The surface covered by this nanobody joined a short strand near the target's N terminus to one face of a helix and the loops nearby. The target was a winged helix-turn-helix domain-containing protein from Pseudomonas. All structures and binding outcomes described here were computed, and none came from an assay.

Target sequence: MFGFSYADICLSALTRQVVCNARCVRLKPTGFNMLVFLMENAEQIVSRESLLFNVWGYSFDPGTKILEVQLNYLRKNLVTLQSSIVIQTIRGRGLRLYRSDVR

Starting nanobody sequence: EVQLVESGGGLVQPGGSLRLSCAASGFTISYRYMAWFRQAPGKEREGVSGIRSDGGFTYYADSVKGRFTISSDNAKNTVYLQMNSLRPEDTAVYYCARVRGLLSVYRGDTSGAYWGKGTLVTVSS

A model of the two together, with the target as the first chain:
């Protein structure tokens, strides 16, 4: 069931499926949680620290590439979906999710 | 002095419709996550629907999707729940809430929420 909606996508927390028009992907748990967290903060810059805490539960920066790996994973899936949603890196500040067809 | 006042509850026959309103005071609903929860007798409170007032991000529980529509009027500082095709299982006290995010509505996590007093909806022949 696709209870969440933002822009051109719908999401199911139960199945971790994401649909854009007729295209569908199923995200791994961490990627799904990261996407929903970014969507809850759409248009706002979300810091690396905030992402590490809210997606992985870390109160410190482990110094690894776990965020970058998940970001690449999400971007590939958004391309597959042909979604207008963009996750932008704001150098030195964090990430921002927004609709490219409105900005 | 945050207050949420629900209205629009009542008795309605199955298949009927009701529109609930939630008037907020003490804060502006702009850029806030607002939600409806319900609690049926003998059951735990469950999330029904949520909205980010300025963003178009919405949530509906599986049991109500397609039948209920959440909306907001930021100028009136009011959130609405249009309830169509009502069923006896929808009978509950409906609460308006300000929540931290829509995933919390799905999970039923009420940490940090502000609550109204509720409005009773009874769906019965």
């Amino acid at each position: 069931m696709f209870g969440f909606s933002y822009a051109d996508i719908c999401l199911s927390a139960l199945t971790r499926q994401v649909v854009c028009n007729a295209r569908c992907v199923r995200l791994k748990p961490t990627g799904f949680n990261m996407l929903v967290f970014l969507m809850e903060n759409a248009e706002q810059i979300v810091s690396r620290e905030s992402l590490l805490f809210n997606v992985w539960g870390y109160s410190f920066d482990p110094g690894t590439k776990i965020l970058e790996v998940q970001l690449n994973y999400l971007r590939k899936n958004l391309v597959t979906l042909q979604s207008s949603i963009v996750i932008q890196t704001i150098r030195g500040r964090g990430l921002r999710l927004y609709r490219s067809d409105v900005r | 002095e945050v207050q949420l006042v629900e209205s629009g509850g009542g008795l309605v026959q199955p298949g009927g419709s009701l529109r609930l309103s939630c008037a907020a005071s003490g804060f502006t609903i702009s850029y806030r996550y607002m939600a409806w929860f319900r609690q049926a007798p003998g059951k735990e409170r469950e999330g029904v629907s949520g909205i980010r007032s300025d963003g178009g991000f919405t949530y509906y529980a599986d049991s109500v999707k397609g039948r209920f529509t959440i909306s907001s009027d930021n100028a009136k500082n009011t959130v609405y729940l249009q309830m169509n095709s009502l069923r006896p299982e929808d009978t509950a006290v409906y609460y308006c809430a300000r929540v931290r995010g829509l995933l919390s509505v799905y999970r039923g996590d009420t940490s940090g929420a502000y609550w109204g007093k509720g409005t009773l909806v009874t769906v019965s022949s």

Numbering runs sequentially along each chain and follows no antibody scheme. Every change was made in the binder, mostly within or beside its contacts with the target, across the three binding loops, CDR1 to CDR3. Each variant was built from and compared with the working design, the best found up to that point.

## Variant 1: position 59

With tyrosine 59 changed to glutamine, the variant was predicted to bind far less strongly than the working design. In CDR2, Tyr59 had packed against the target's Gly3 and Phe4. Glutamine offers no flat ring to lay against that stretch, which may explain why the variant could not be placed reliably on the target.

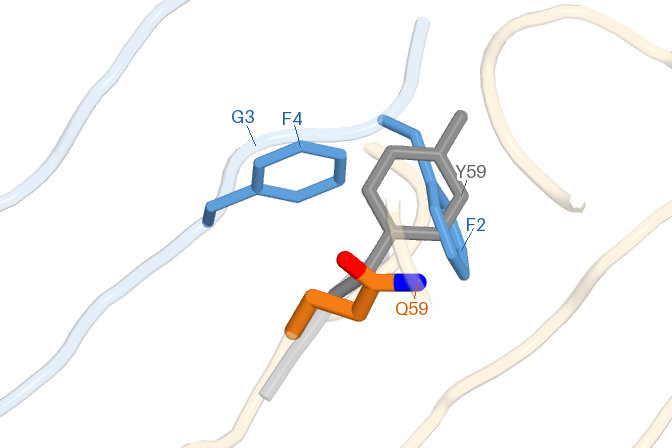
Tyrosine 59 to glutamine near target Phe2, Gly3 and Phe4, with the old side chain gray, the new one orange and target residues blue. Only one of the repeated predictions is pictured each time, with dashes for its possible hydrogen bonds; the text goes by what most predictions agree on, which may be fewer bonds.

## Variant 2: positions 57 and 102

Changing phenylalanine 57 to leucine and leucine 102 to isoleucine was strongly unfavorable for predicted binding. Phe57, in CDR2, had bridged the target's strand (Phe4, Ser5, Tyr6) and helix (Met39, Glu40). Leu102, in CDR3, had rested on target Phe4 while its backbone hydrogen-bonded to Glu40. No dependable complex emerged, and either change could have been responsible.

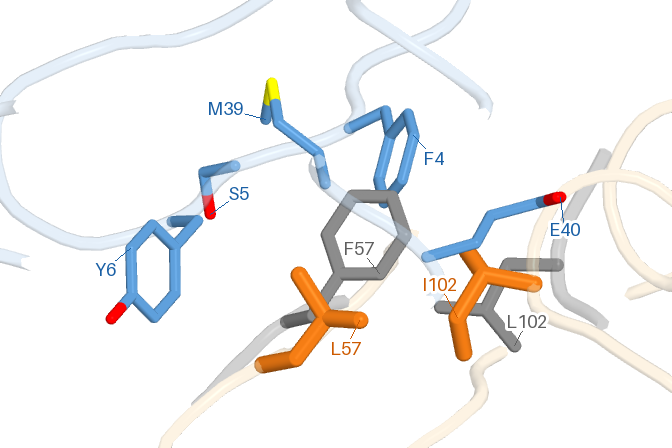
Phenylalanine 57 to leucine and leucine 102 to isoleucine, with target Phe4, Ser5, Tyr6, Met39 and Glu40.

## Variant 3: position 52

The computed effect of arginine 52 to tyrosine on binding was sharply negative. Arg52, in CDR2, had hydrogen-bonded to the backbone of target Ala42, just past the helix. The variant's position on the target became uncertain, perhaps because a rigid ring could not fit where a slender, flexible chain had lain.

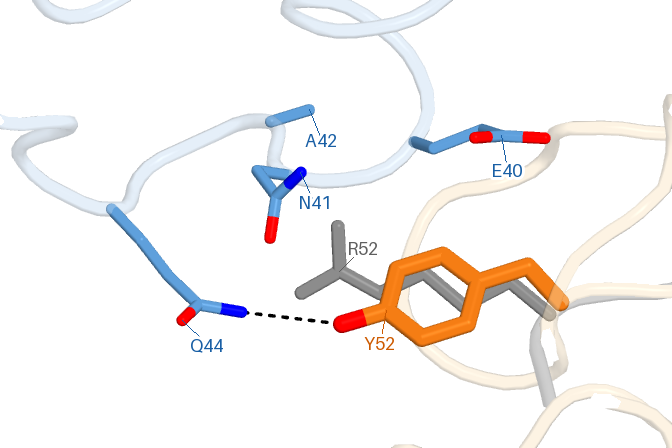
Arginine 52 to tyrosine, with target Glu40, Asn41, Ala42 and Gln44.

## Variant 4: positions 57 and 106

The form carrying phenylalanine 57 to leucine and tyrosine 106 to phenylalanine was expected to grip the target much less tightly. Tyr106, in CDR3, had lain against target Phe4 and Ala13, while Phe57 had spanned strand and helix. No convincing arrangement was found. Leu57 had now appeared in two such variants, but never alone.

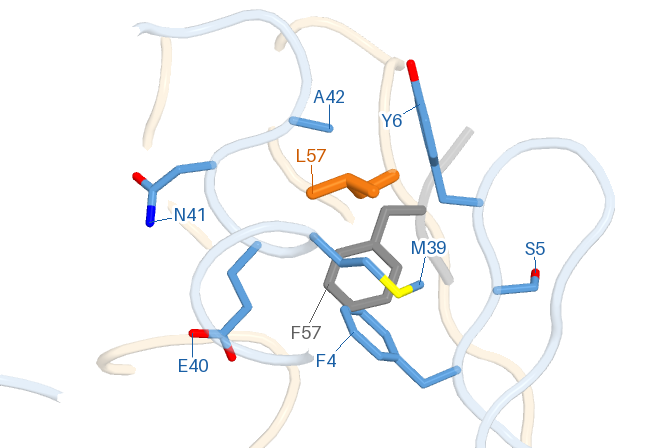
Phenylalanine 57 to leucine, with target Phe4 to Tyr6 and Met39 to Ala42.

## Variant 5: position 59

Changing tyrosine 59 to aspartate greatly decreased the predicted affinity. As with glutamine, the ring covering target Gly3 and Phe4 was gone and the binder had no well-defined placement. Since neutral and charged replacements fared alike, lost ring packing seemed a likelier cause than charge.

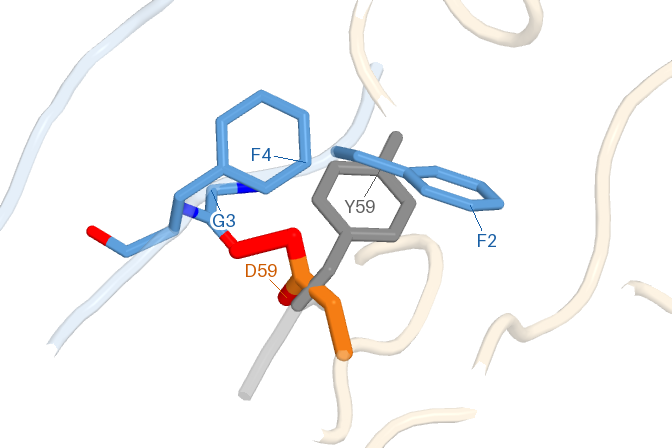
Tyrosine 59 to aspartate, with target Phe2, Gly3 and Phe4.

## Variant 6: positions 33 and 103

With tyrosine 33 changed to tryptophan and leucine 103 to valine, modelled binding was far weaker. Tyr33, in CDR1, had packed on target Glu40 and hydrogen-bonded to its backbone. Leu103, in CDR3, had touched target Val36 and bonded to Glu40 through its own backbone. Tryptophan might have crowded the helix, or valine fallen short of it, but no trustworthy structure was available to distinguish these possibilities.

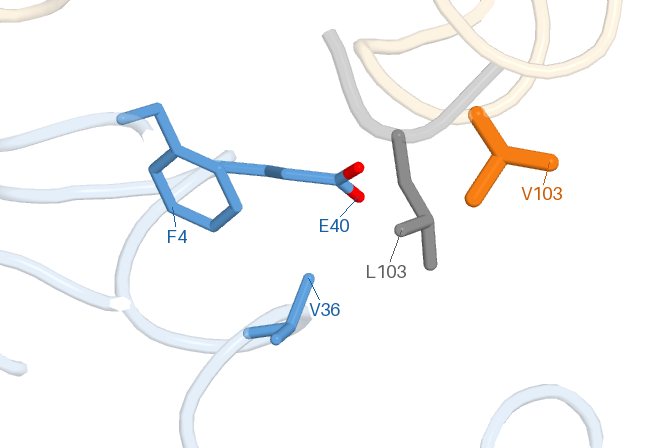
Leucine 103 to valine, with target Phe4, Val36 and Glu40.

## Variant 7: position 57

Phenylalanine 57 to leucine, on its own, was highly unfavorable in the prediction. The complex again lost its definition, so this change was enough to account for variants 2 and 4. Leucine is hydrophobic too, which suggested that reaching from target Phe4 and Tyr6 across to Met39 and Glu40 took the size and shape of a ring.

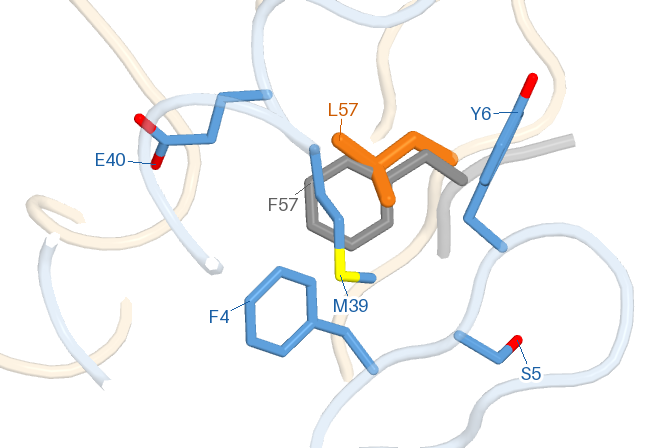
Phenylalanine 57 to leucine, with target Phe4, Ser5, Tyr6, Met39 and Glu40.

## Variant 8: position 106

The effect of tyrosine 106 to phenylalanine on predicted binding was about neutral. The new ring kept the packing on target Phe4 and Ala13 and also touched Leu14. The hydroxyl therefore looked dispensable, but the added contact brought no clear gain, and Tyr106 stayed.

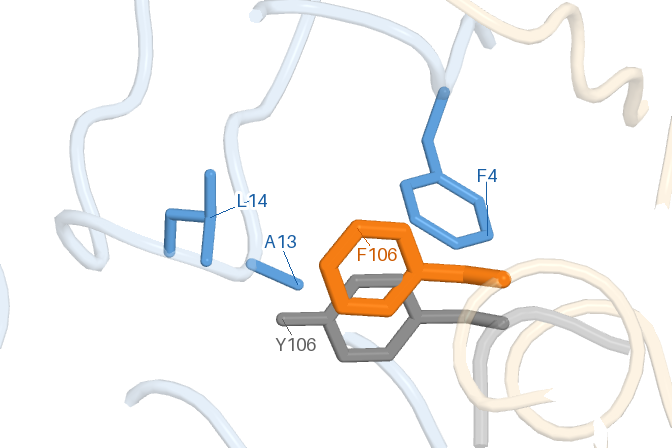
Tyrosine 106 to phenylalanine, with target Phe4, Ala13 and Leu14.

## Variant 9: position 106

The tyrosine 106 to methionine form was predicted to hold the target far less tightly. It could not be positioned with confidence. Set beside the previous variant, this suggested that a broad, rigid ring covered target Phe4 and Ala13 better than a flexible hydrophobic chain did.

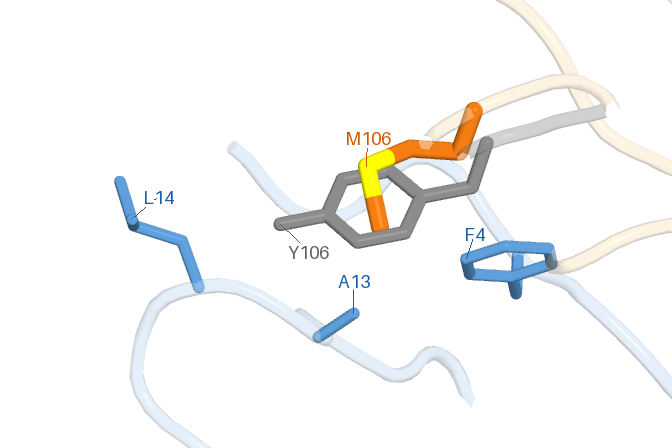
Tyrosine 106 to methionine, with target Phe4, Ala13 and Leu14.

## Variant 10: position 56

Changing glycine 56 to leucine left the computed affinity essentially unchanged. Gly56, in CDR2, had only grazed target Ser5 and Tyr6, whereas leucine packed against Tyr6. There was evidently room for a side chain, but filling it earned nothing, and glycine was retained.

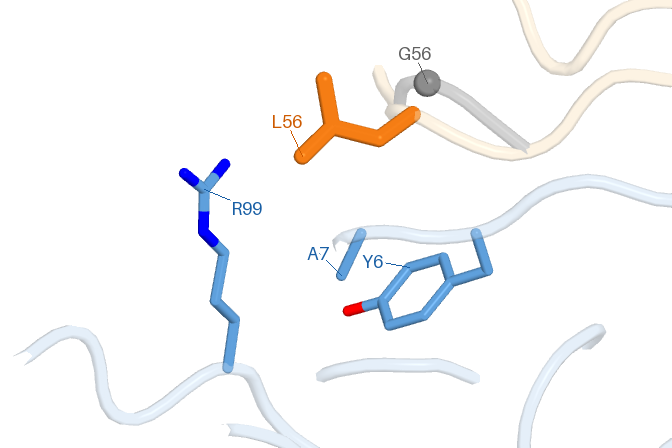
Glycine 56 to leucine, with target Tyr6, Ala7 and Arg99.

## Variant 11: position 103

With leucine 103 changed to methionine, the variant was predicted to bind more strongly. Met103 preserved the contact with target Val36 and the backbone hydrogen bond to Glu40, and it also reached Phe4 and Ala13. Its longer, unbranched chain probably filled the hydrophobic space between these residues more completely. This variant became the working design.

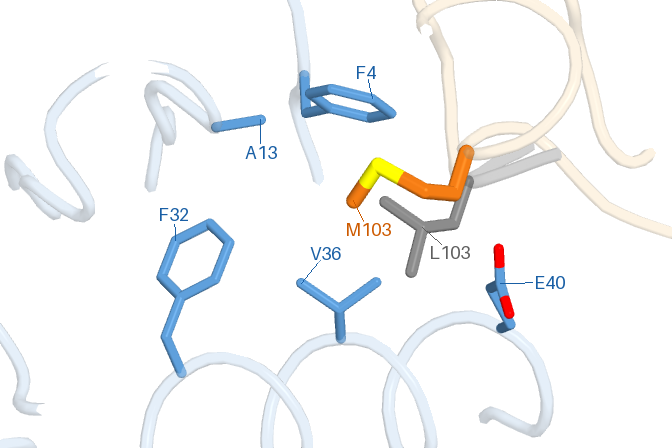
Leucine 103 to methionine, with target Phe4, Ala13, Phe32, Val36 and Glu40.

## Variant 12: positions 31 and 106

Changing tyrosine 31 to arginine and tyrosine 106 to methionine was unfavorable for modelled binding. Position 31, in CDR1, had no consistent target contact before or after. Met106 still lay against target Phe4 and Ala13, so the contacts alone did not explain the decline. Variant 9 made the missing ring the likelier cause, though Arg31 could not be excluded.

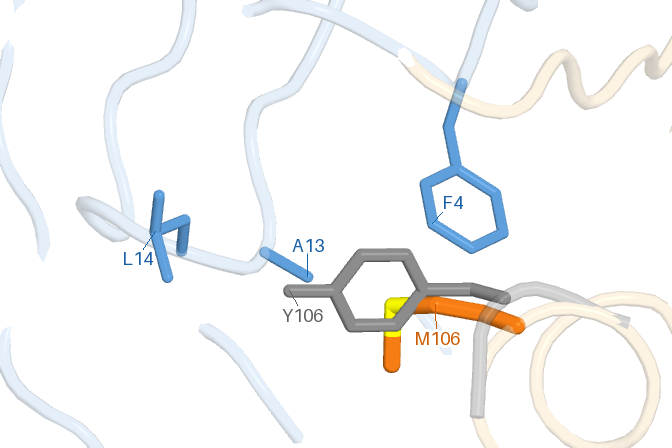
Tyrosine 106 to methionine, with target Phe4, Ala13 and Leu14.

## Variant 13: positions 57 and 101

The predicted effect of phenylalanine 57 to alanine together with glycine 101 to serine was severely negative. Alanine removed the ring between the target's strand and helix, while Gly101, in CDR3, had merely brushed target Glu40. The lack of a reliable complex agreed with the Leu57 results, although the serine's share remained unknown.

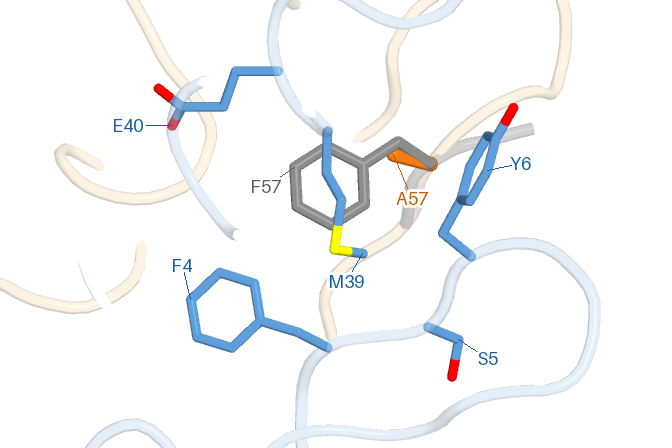
Phenylalanine 57 to alanine, laid onto the earlier design's pose, with target Phe4, Ser5, Tyr6, Met39 and Glu40.

## Variant 14: positions 102 and 106

The form with leucine 102 to arginine and tyrosine 106 to phenylalanine was expected to grip much more loosely. Both original residues had packed on target Phe4, and the variant found no clear placement. Phe106 had been tolerated before Met103 was adopted, so suspicion fell on putting a long, charged arginine against that hydrophobic surface. Arg102 was not tested alone.

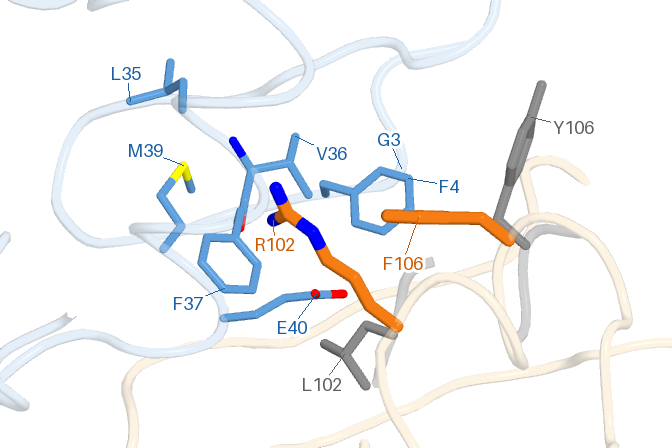
Leucine 102 to arginine and tyrosine 106 to phenylalanine, laid onto the earlier design's pose, with target residues including Phe4, Val36 and Glu40.

## Variant 15: positions 31 and 33

Changing tyrosine 31 to asparagine and tyrosine 33 to phenylalanine increased the predicted affinity. Asn31 came into light contact with target Gln44, where the tyrosine had made no lasting contact. Phe33 still packed on target Glu40 but gave up the hydrogen bond to its backbone. These contacts did not readily explain the gain, and neither change could be credited separately. Both entered the working design.

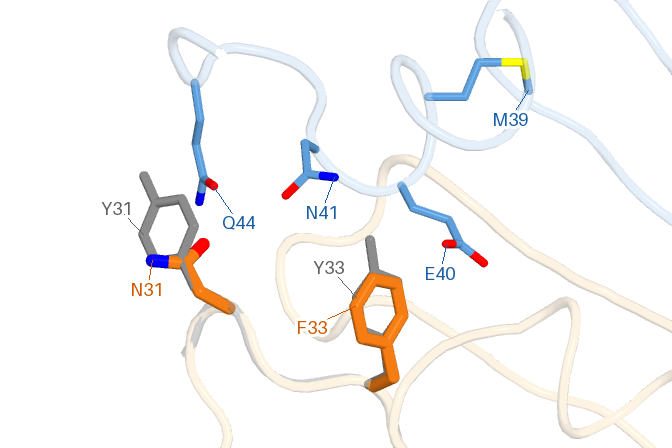
Tyrosine 31 to asparagine and tyrosine 33 to phenylalanine, with target Met39, Glu40, Asn41 and Gln44.

## Variant 16: position 33

With phenylalanine 33 changed to asparagine, the variant was computed to bind far more strongly. The binder's Asn33 traded ring packing on target Glu40 for a hydrogen bond to its backbone. Meanwhile the binder's Arg52 gained packing on target Glu40 and Asn41 and a hydrogen bond to Gln44.

Tyr33 had also bonded to that backbone, so the bond alone was an unlikely explanation. More plausibly, a small amide satisfied the end of the helix while leaving room for CDR2 to settle closer. Asn33 was carried forward.

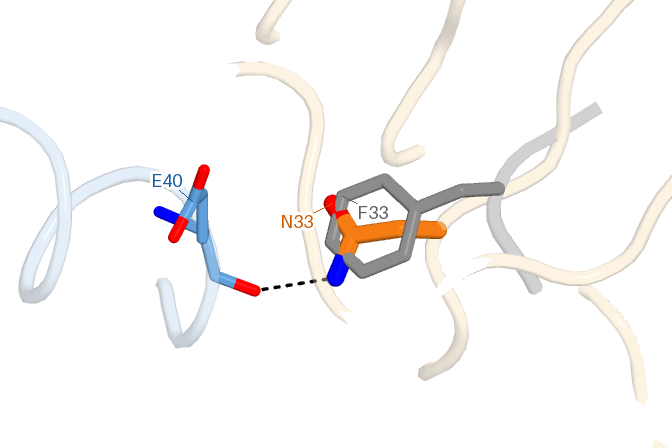
Phenylalanine 33 to asparagine, with target Glu40.

## Variant 17: position 52

Arginine 52 to glycine had little effect on predicted binding. Arg52 had hydrogen-bonded to target Gln44 and the backbones of Glu40 and Ala42, and packed along Glu40 to Ala42. Glycine scarcely reached Glu40, and the binder's Asn33 lost its bond as well. However, the binder's Ser53 formed new hydrogen bonds to the Glu40 backbone and to Gln44, apparently compensating.

Arginine was thus replaceable in this setting, which suggested that tyrosine's trouble in variant 3 had been its bulk. The working design kept Arg52.

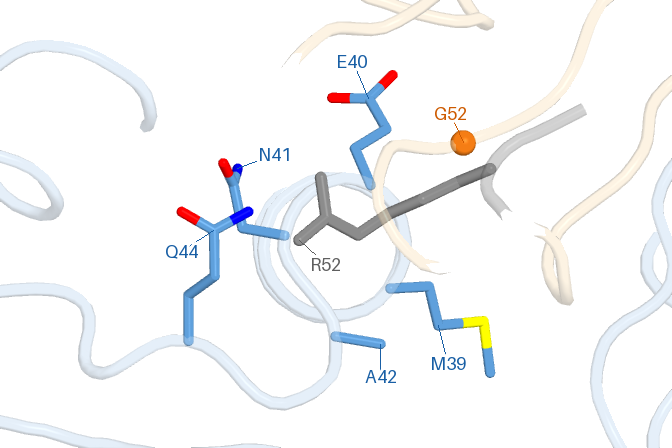
Arginine 52 to glycine, with target Met39 to Ala42 and Gln44.

## Variant 18: position 106

The tyrosine 106 to asparagine form was modelled as gripping less tightly. Asn106 still touched target Phe4 but no longer reached Ala13, and the binder's Arg52 lost its packing on target Ala42. A short polar side chain seemed a poor cover for this hydrophobic patch, where only another aromatic ring had matched tyrosine.

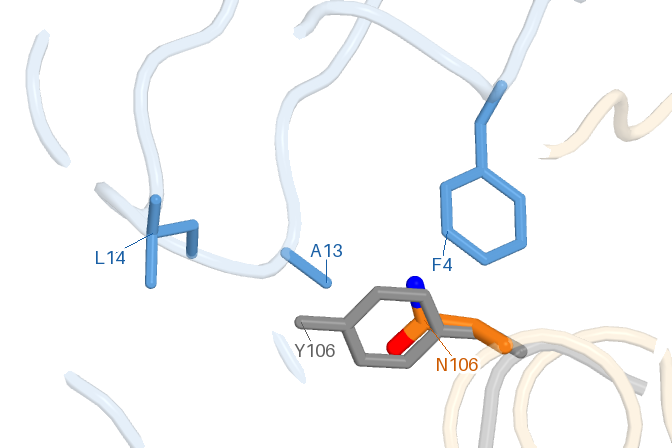
Tyrosine 106 to asparagine, with target Phe4, Ala13 and Leu14.

## Variant 19: position 55

Changing glycine 55 to phenylalanine greatly lowered the expected affinity. Gly55, in CDR2, had sat just within reach of target Tyr6, Ala42, Glu43 and Arg99. No credible complex was obtained. The ring may have collided with those residues, or the loop may have needed glycine's backbone flexibility.

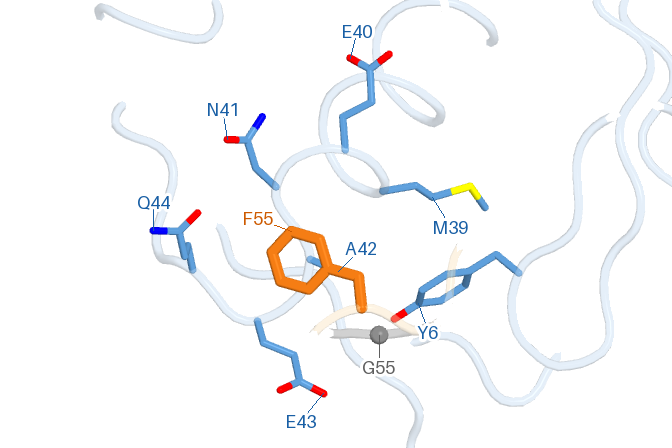
Glycine 55 to phenylalanine, laid onto the earlier design's pose, with target Tyr6 and Met39 to Gln44.

## The final design

The best design was variant 16, which differed from the start by tyrosine 31 to asparagine, tyrosine 33 to asparagine and leucine 103 to methionine. It was predicted to bind far more strongly than the starting nanobody, with a confidently modelled interface.

Final sequence: EVQLVESGGGLVQPGGSLRLSCAASGFTISNRNMAWFRQAPGKEREGVSGIRSDGGFTYYADSVKGRFTISSDNAKNTVYLQMNSLRPEDTAVYYCARVRGLMSVYRGDTSGAYWGKGTLVTVSS

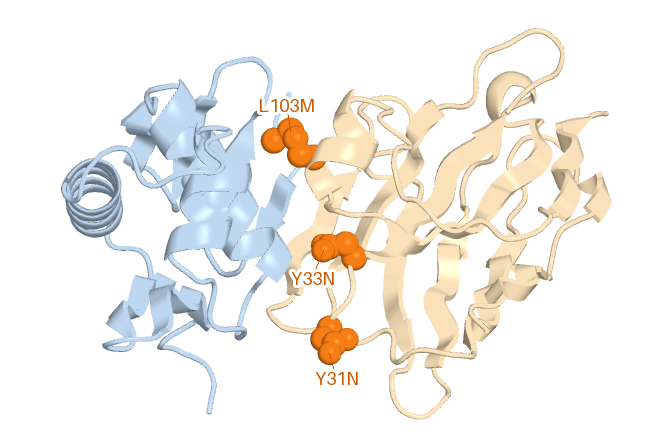
The whole final complex, with the target pale blue, the binder pale orange and side chains differing from the start as orange spheres.

## What this target wants from a binder

The predictions favored hydrophobic cover around target Phe4, supplied by aromatic rings at binder positions 57, 59 and 106, leucine at 102 and methionine at 103. Phe57 and Met103 each linked the target's strand to its helix. Beside them, the backbones of the binder's Thr58 and Tyr60 paired with target Ser5 and Gly3, and Lys65 bonded to the backbone of target Phe2, although these positions were never varied.

Around target Glu40, the predictions favored hydrogen bonds without crowding. These came from the backbones of binder residues 102 and 103, a small asparagine at 33, and either Arg52 or, with glycine there, Ser53.

They argued against non-aromatic replacements at binder positions 57, 59 and 106, bulky rings at 52 and 55 and, less certainly, a charge at 102. Extra contact at the margin, as with Leu56, brought no predicted benefit.